Designing a minibinder against an SRPBCC family protein

The target is an SRPBCC family protein from Pseudomonadota, possibly a single domain of it: MKIITEIVVDKPVRMVWDVLGNQFGNAHVWGSALIHTEGSGRQLSGQVCESRTCDIKGMGRIRENLLEFDPENFALKYEVVQGFPFFVERGVNLWTLTEEGAATRVRSVAEITTKGIVGAMMAPMMKMQMTGLMQKLVEDLKHYVETGMPHPRKLKAFASRKPAKGLEAR

The starting design is an 80-residue minibinder with three helices: SNLSRSIIEYMKKLPKTLAEELGEDYEDAYEASGGDLDDPDVREARRKLEENEEWLERKVRDYEEFEENPDEVERKLRSI

Structure prediction before any mutation:
């Protein structure tokens, strides 16, 4: 499946890249679904490592390897290497930034391949999950770059007004 | 049972989680609008909730059937 997500950020491309690319290991600062992120492995440049581990609300812990990091053309690409269910064969995400006057068009192309009968049954559900996650993620990036503050949904999510009612609540 | 219980629990949990998130998005839009049902963000969030709620409920039932009768469900999926 292929998921294309776009948003226009009313800031210059360099300002958007300073958050998205140069702070690759710090995405939890602005991403509302990201409980924690940290870089690992070889440091490629500045605060960019070859891998990133993310604790994602609703998805758990995901580890991603950088496949491409191109600050001159404002593009980065990564692959999930740990944390997807066994019925996911591959997950890759490409981010590109394009100048539009004084603003920036942010584009994300996520490609997810599932396998087997469970993969076929889960593919529509995963497409909906990832579409929603990516849409909120680009909205969070826009809000953070434009205002310098996390999206209000991030502050609300970590205030924890409704603790998880797990198996222990029954 | 022919599948791991944790796998089936993941399959059944996902549509429930997505339905909850759609509901929360609607509530958040309503609060942000100051209770304006005609606000474009409120209308969009309501539309998404209404369009997807029945489909998500059907998916939970589909995965419950798969848990109970995995061979029959697999046969149906292969019979395209």
């Amino acid at each position: 499946m292929k998921i294309i997500t776009e948003i226009v950020v009313d800031k210059p491309v360099r300002m958007v890249w300073d958050v998205l690319g140069n702070q690759f290991g710090n995405a939890h600062v602005w991403g509302s679904a990201l409980i924690h992120t940290e870089g690992s492995g070889r440091q490629l440049s500045g605060q960019v490592c070859e891998s990133r581990t993310c604790d994602i609300k609703g998805m758990g812990r995901i580890r991603e390897n950088l496949l491409e990091f191109d600050p001159e053309n404002f593009a980065l690409k990564y692959e999930v290497v740990q944390g997807f269910p066994f019925f996911v064969e591959r997950g890759v995400n490409l981010w590109t930034l394009t100048e539009e006057g004084a603003a920036t068009r942010v584009r994300s192309v996520a490609e997810i391949t599932t396998k087997g009968i469970v993969g076929a049954m889960m593919a529509p559900m995963m497409k909906m999950q990832m579409t929603g996650l990516m849409q909120k993620l680009v909205e969070d990036l826009k809000h953070y770059v434009e205002t310098g503050m996390p999206h209000p949904r991030k502050l609300k999510a970590f205030a924890s007004r409704k603790p998880a009612k797990g198996l222990e609540a029954r | 049972s022919n599948l791991s219980r944790s796998i089936i629990e993941y399959m059944k949990k996902l549509p429930k989680t997505l339905a909850e998130e759609l509901g929360e998005d609607y509530e958040d839009a309503y609060e942000a609008s100051g209770g304006d049902l005609d606000d474009p963000d409120v209308r969009e969030a309501r539309r998404k909730l209404e369009e997807n709620e029945e489909w998500l409920e059907r998916k939970v039932r589909d995965y419950e059937e798969f848990e109970e009768n995995p061979d029959e469900v697999e046969r149906k999926l292969r019979s395209i």

The site is largely hydrophobic and rich in methionine. A helical stretch of the target presents Ile117, Val118, Met121, Met122, Pro124, Met125, Met128 and Gln129, and a neighboring loop adds Pro85, Phe86 and Phe87. Lys57, Lys136 and Lys156 bring positive charge to the site.

In the starting design, the binder's first helix runs from the target's phenylalanine loop, along the methionines, to Lys136 and Lys156. The second helix also lies against the methionines, and the third covers Ile117 and Met121. All structures and binding effects described here are computed, and none has been measured. Each design makes one change to the running best, which at first is the starting design.

Design 1. R5A, near the beginning of the first helix, scores far below the starting design. The binder's Arg5 has no lasting contact with the target, yet with alanine there the binder can no longer be placed on the site reliably. The contacts do not explain this. Arginine may support the binder's own fold or surface charge, but that is a guess.

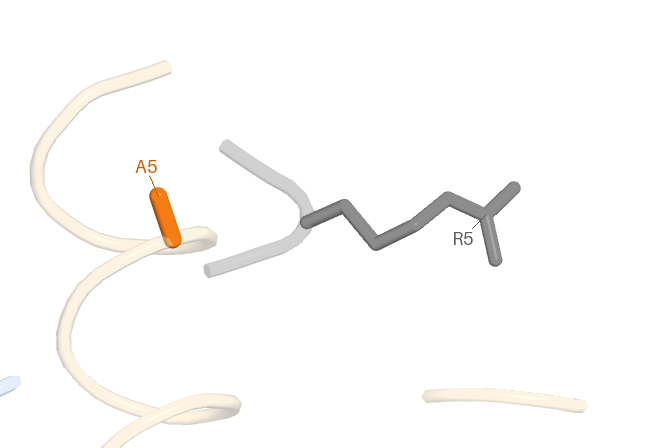
R5A laid onto the earlier design's pose, with the old side chain in gray and the new one in orange; target residues, blue in these close-ups, are too distant to appear here. The close-ups each come from a single predicted structure, whose polar contacts are dashed; the text follows the consensus of the predictions, so the two can differ.

Design 2. With L18H, in the first helix, predicted affinity is much lower. Leu18 rests against the target's Met128 and Gln129, whereas the histidine variant has no dependable binding geometry. Leucine offers a wholly nonpolar surface that suits a methionine neighbor. Histidine is a rigid ring with polar nitrogens that are costly to bury without hydrogen-bond partners, which is a likely reason for the loss. Leu18 stays.

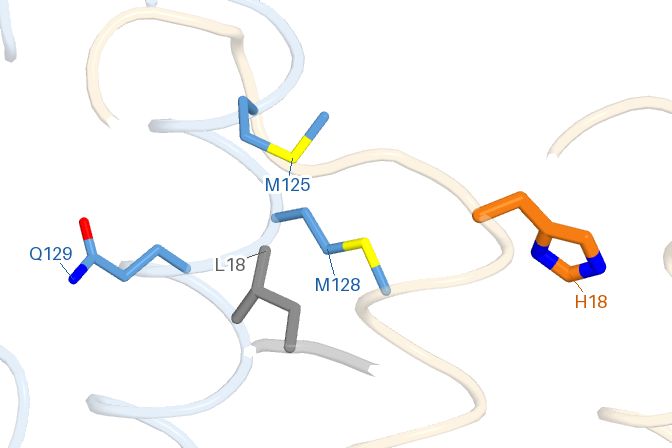
L18H on the earlier pose, beside the target's Met125, Met128 and Gln129.

Design 3. L77V, in the third helix, is predicted to destabilize the complex severely. Leu77 lies against the target's Ile117 and Met121, and with valine the placement of the binder becomes uncertain. Both side chains are hydrophobic, but valine is a carbon shorter and branches right beside the backbone, which also makes it a poorer helix former. The position probably needs leucine's reach, its comfort in a helix, or both.

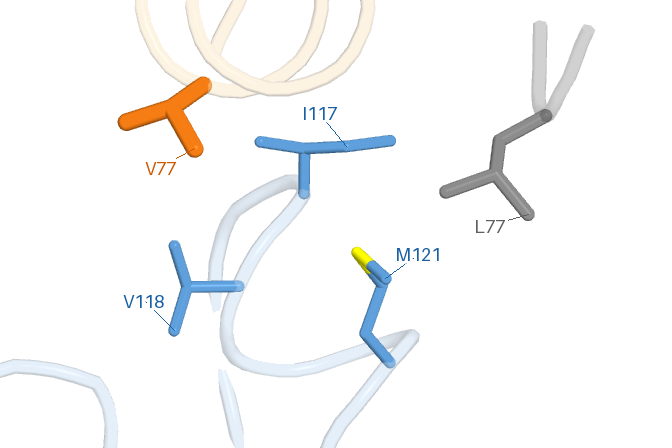
L77V superimposed on the earlier pose, with the target's Ile117, Val118 and Met121.

Design 4. I7E, early in the first helix, scores far above the starting design. Ile7 touches the target's Phe86, and Glu7 does too, but the binder settles into a shifted position. Its Leu3 and Met11 now also meet Phe86, while Met11 gives up its contact with the target's Met121. Glutamate can lay its methylene groups against an aromatic ring and leave its charged tip in water. No salt bridge appears for Glu7, so the gain may come from the new seating around Phe86, perhaps helped by added negative charge facing a site that carries several lysines. I7E is carried forward as the running best.

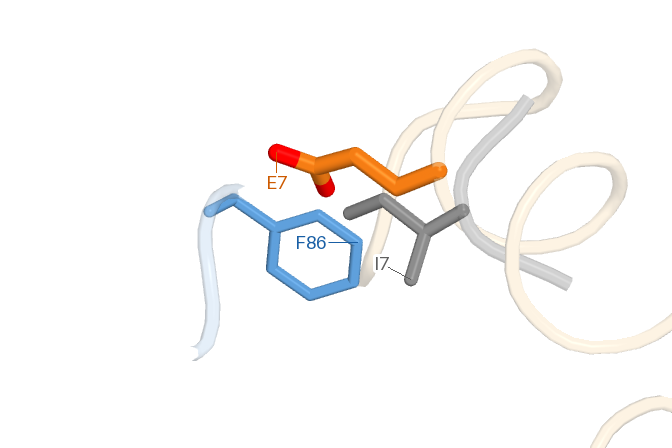
I7E next to the target's Phe86.

Design 5. L18H, now made on the design carrying Glu7, again gives a much lower predicted affinity. In this running best, Leu18 touches the target's Met125 as well as Met128 and Gln129. Histidine once more leaves the complex without a well-defined arrangement. Seeing the same result on two backgrounds strengthens the inference that this spot among the methionines suits an aliphatic side chain better than a polar ring.

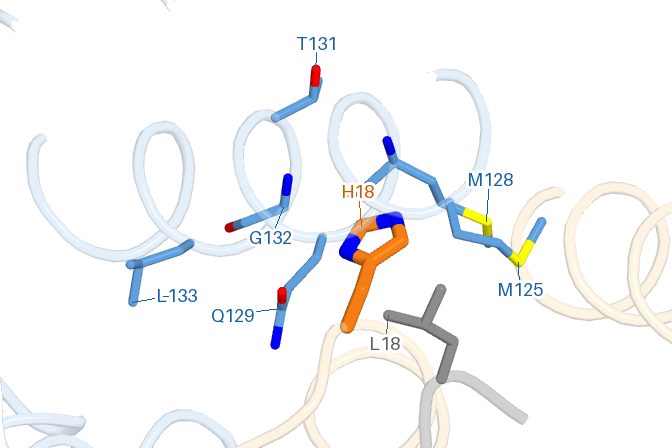
L18H placed on the earlier pose, among target residues including Met125, Met128, Gln129 and Leu133.

Design 6. E64P, in the second helix, is predicted to be strongly destabilizing to the complex. Glu64 makes no persistent contact with the target, but the proline variant cannot be docked with any certainty. Proline lacks the backbone NH needed for helical hydrogen bonding and tends to kink a helix. Here it falls between the binder's Tyr63 and Phe66, which both touch the target's Met121, so a distorted backbone could plausibly pull them out of place.

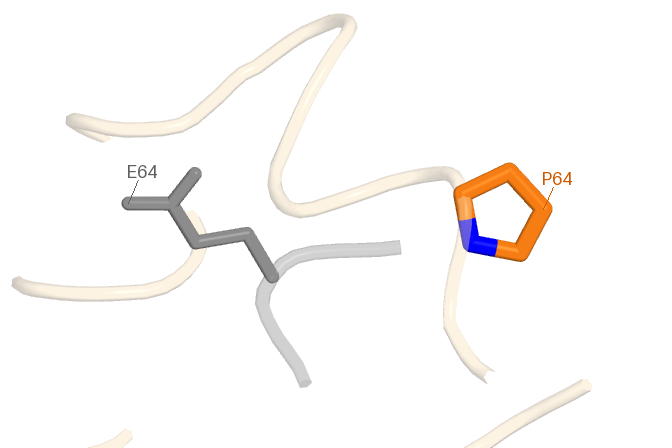
E64P overlaid on the earlier pose, with no target residue near enough to draw.

Design 7. D38N, in the loop between the first two helices, leaves predicted affinity about the same. Neither aspartate nor asparagine engages the target in a sustained way, although the binder's position shifts. The change removes a negative charge while keeping nearly the same size and shape, which this loop appears to tolerate. With no gain, the running best keeps Asp38.

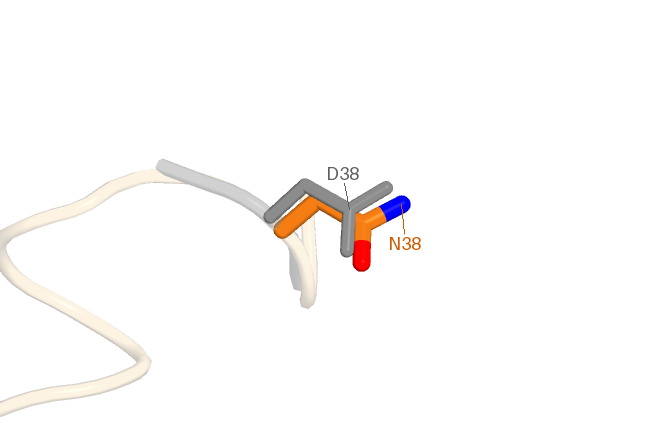
D38N, at a position with no target residue in drawing range.

Design 8. E53Y, in the second helix, scores level with the running best. Glu53 brushes the target's Leu167, near the end of the target chain, while Tyr53 finds no regular partner. Elsewhere, the binder's Asp28 gains a packing contact with the target's Lys156. Either these differences offset each other or neither matters much. An aromatic ring that stays unburied has little to offer an interface, and the change is not kept.

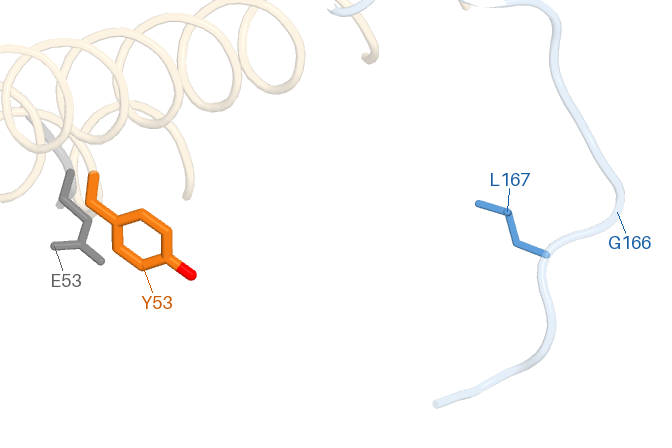
E53Y near the target's Gly166 and Leu167.

Design 9. For Y63G, in the second helix, predicted affinity is far lower. Tyr63 donates a hydrogen bond to the backbone of the target's Met121 and nestles against Met121, Met122 and Met125. With glycine, no trustworthy model of the complex emerges. Methionine side chains pair well with aromatic rings, and the tyrosine hydroxyl adds a directional anchor. Glycine removes both and loosens the helix too, so this design cannot tell us which loss matters most.

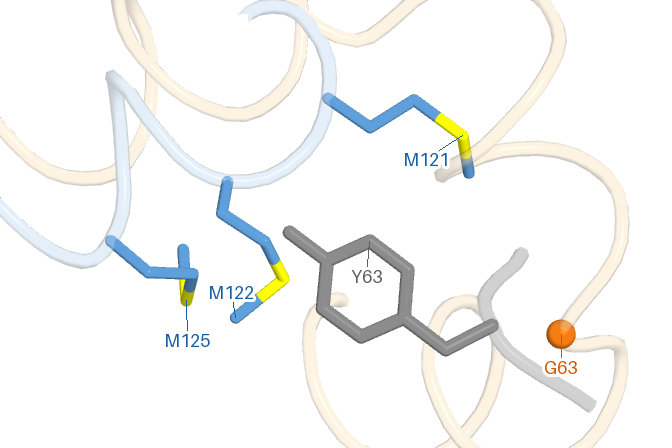
Y63G mapped onto the earlier pose, facing the target's Met121, Met122 and Met125.

Design 10. L22V, in the first helix, scores well below the running best, by a large margin. Leu22 sits firmly against the target's Met128, but Val22 only grazes it. The shorter side chain seems to leave a gap in the hydrophobic surface around that methionine. This echoes position 77: being nonpolar is apparently not enough when the side chain cannot span the distance to the target.

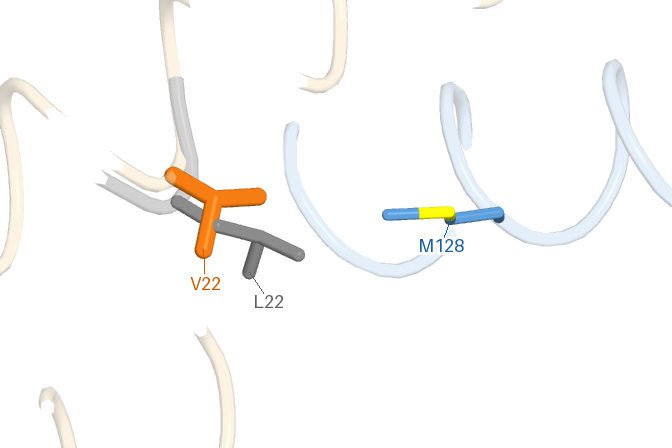
L22V opposite the target's Met128.

Design 11. E24Y, in the first helix, is predicted to destabilize the complex greatly. In the running best, Glu24 forms salt bridges with the target's Lys57 and Arg161 and also leans on the Arg161 side chain. The tyrosine variant has no convincing bound position. A carboxylate is a natural partner for this pair of basic residues, and a bulky neutral ring probably both forfeits the attraction and crowds the space. Glu24 is retained.

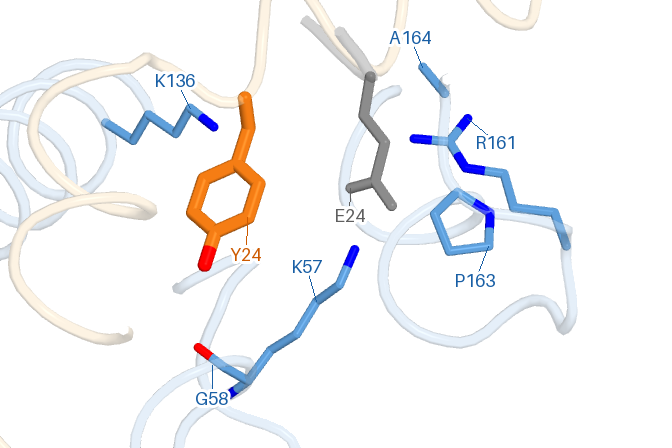
E24Y set on the earlier pose, with target residues including Lys57, Lys136 and Arg161.

Design 12. E57K, in the second helix, makes little difference to predicted affinity. The binder's Glu57 touches the target's Leu167, and the lysine that replaces it keeps no stable contact. Reversing the charge and losing that contact thus cost nothing apparent. Together with E53Y, this suggests that Leu167 is peripheral to the interface. The running best is unchanged.

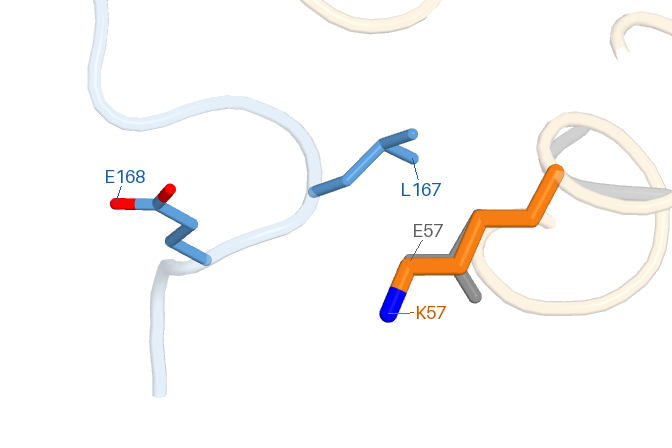
E57K close to the target's Leu167 and Glu168.

Design 13. M11Y, in the first helix, scores far below the running best. The binder's Met11 fits among the target's Phe86, Val118 and Met122, linking the loop and helical parts of the site. With tyrosine, the way the two proteins meet is left unresolved. Methionine is slim and flexible enough to follow an irregular hydrophobic hollow, whereas a rigid ring with a polar tip is likely to be hard to accommodate.

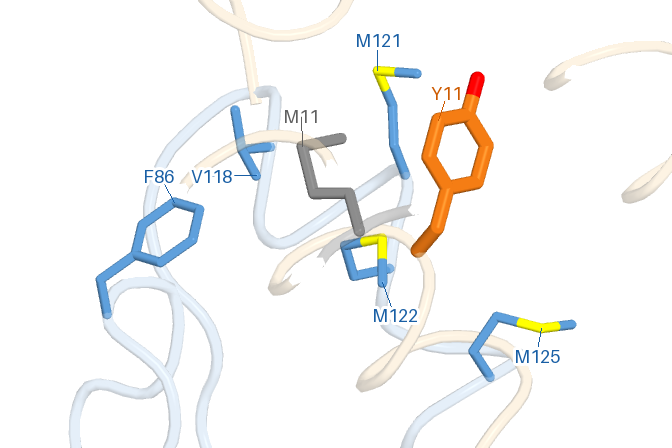
M11Y on the earlier pose, surrounded by the target's Phe86, Val118, Met121, Met122 and Met125.

Design 14. With E57F, in the second helix, predicted affinity is sharply lower. Phenylalanine might look a better partner than glutamate for the target's Leu167, but the variant yields no reliable complex. Losing the glutamate is unlikely to be the cause, since lysine is tolerated here. The contacts offer no explanation. One possibility is that this position needs a flexible, water-friendly side chain, and that an exposed hydrophobic ring disturbs the binder or its approach to the target.

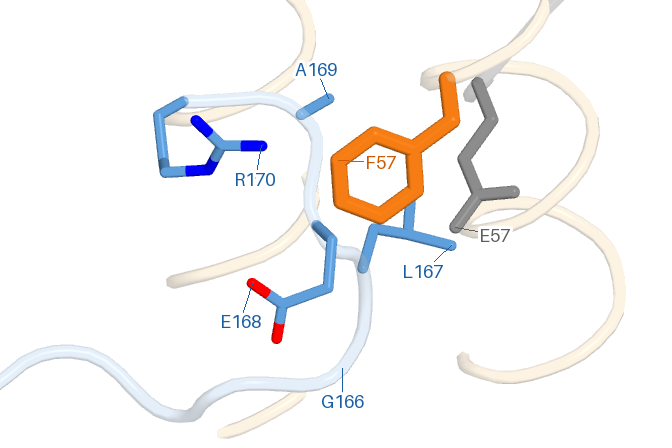
E57F superimposed on the earlier pose, alongside the target's Gly166 through Arg170.

Design 15. L3T, in the loop ahead of the first helix, is predicted to stabilize the complex. Leu3 touches the target's Phe86 and Val118, while Thr3 keeps only the Phe86 contact. The binder shifts, and its Asp28 now presses against the target's Lys156. That contact also appears with E53Y without any benefit, so it is a doubtful explanation alone. A smaller, partly polar residue may suit this edge of the site and let the helix sit better. L3T joins I7E in the running best.

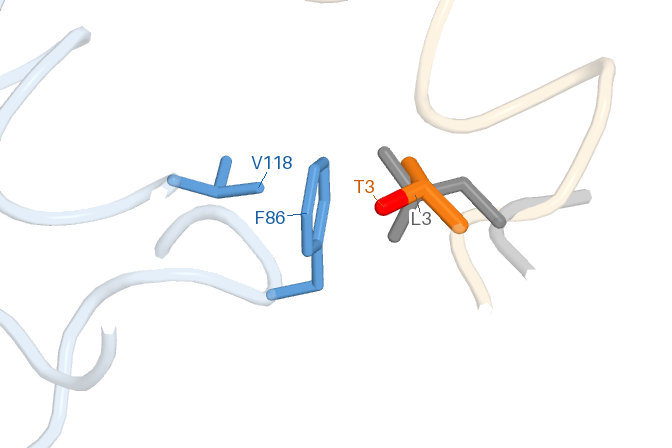
L3T with the target's Phe86 and Val118.

Design 16. E7A, in the first helix, scores far below the new running best. Ala7 still touches the target's Phe86, but the binder's Thr3 and Met11 both lose hold of that ring. A contact gained between the binder's Leu14 and the target's Gln129 does not make up the difference. This supports the idea that Glu7 matters for the whole arrangement around Phe86, and that simply having a less bulky residue than isoleucine is not enough.

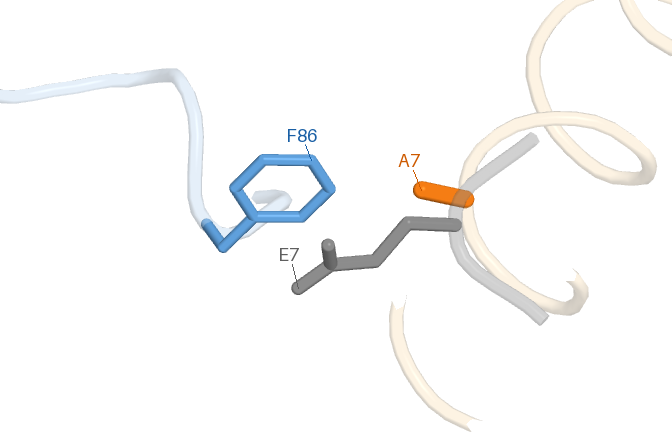
E7A beside the target's Phe86.

Design 17. E7K, at the same position, gives a far lower predicted affinity. Where Glu7 lies against the target's Phe86, lysine leaves the binder with no settled place on the target. Lysine also has a long, flexible stem and a charged tip, so those features alone cannot account for the advantage of glutamate over isoleucine and alanine. The negative charge probably matters, either toward the target or within the binder, though no specific partner for it is evident.

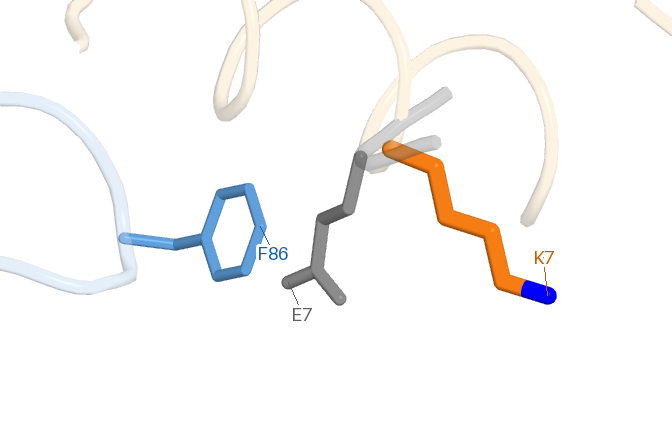
E7K overlaid on the earlier pose, near the target's Phe86.

Design 18. M11W, in the first helix, is predicted to destabilize the complex heavily. Met11 is still tucked against the target's Phe86, Val118 and Met122, and tryptophan in its place gives no credible binding mode. With tyrosine faring as poorly, the simplest reading is that the space is too tight or too irregular for a large, rigid ring. Met11 stays.

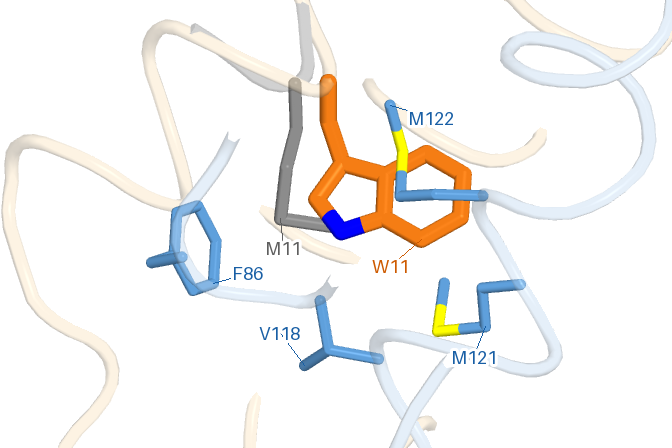
M11W placed on the earlier pose, amid the target's Phe86, Val118, Met121 and Met122.

The best design overall is design 15, which carries L3T/I7E. It scores far above the starting design, and its interface is predicted with confidence.

Its sequence is: SNTSRSEIEYMKKLPKTLAEELGEDYEDAYEASGGDLDDPDVREARRKLEENEEWLERKVRDYEEFEENPDEVERKLRSI

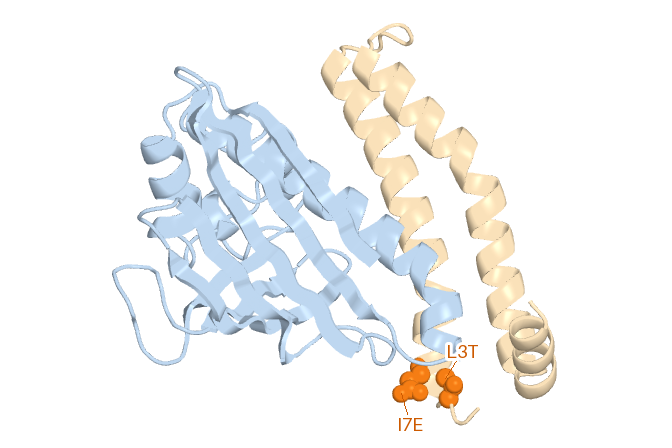
The whole final complex, with the target in pale blue, the binder in pale orange and the changed side chains, Thr3 and Glu7, as orange spheres.

For this target, the predictions favor a closely fitted hydrophobic face over the methionine-rich helical stretch. On the binder, that means flexible methionine at position 11, leucine at 18, 22 and 77, and tyrosine at 63, where it combines ring packing with a hydrogen bond to the backbone of the target's Met121. The binder's Tyr10, Leu14, Pro15, Trp55, Leu56, Phe66 and Val73 fill out this face in the model, although none is tested by a change.

Around the target's Phe86, the predictions favor glutamate at binder position 7 over isoleucine, alanine or lysine, and threonine at position 3 over leucine. Toward the basic part of the site they favor acidic side chains. The binder's Glu24 pairs with the target's Lys57, and the untested Asp25, Asp28 and Glu31 form modelled salt bridges, the first with Lys136 and the other two with Lys156.

The changes to avoid, by these predictions, are large rings at binder positions 11, 24 and 57, histidine at 18, shortening to valine at 22 or 77, glycine at 63 and proline within the second helix. Arg5 is also best kept, despite having no steady contact with the target. Asn38, Tyr53 and Lys57 are each tolerated on the binder, but bring no predicted gain.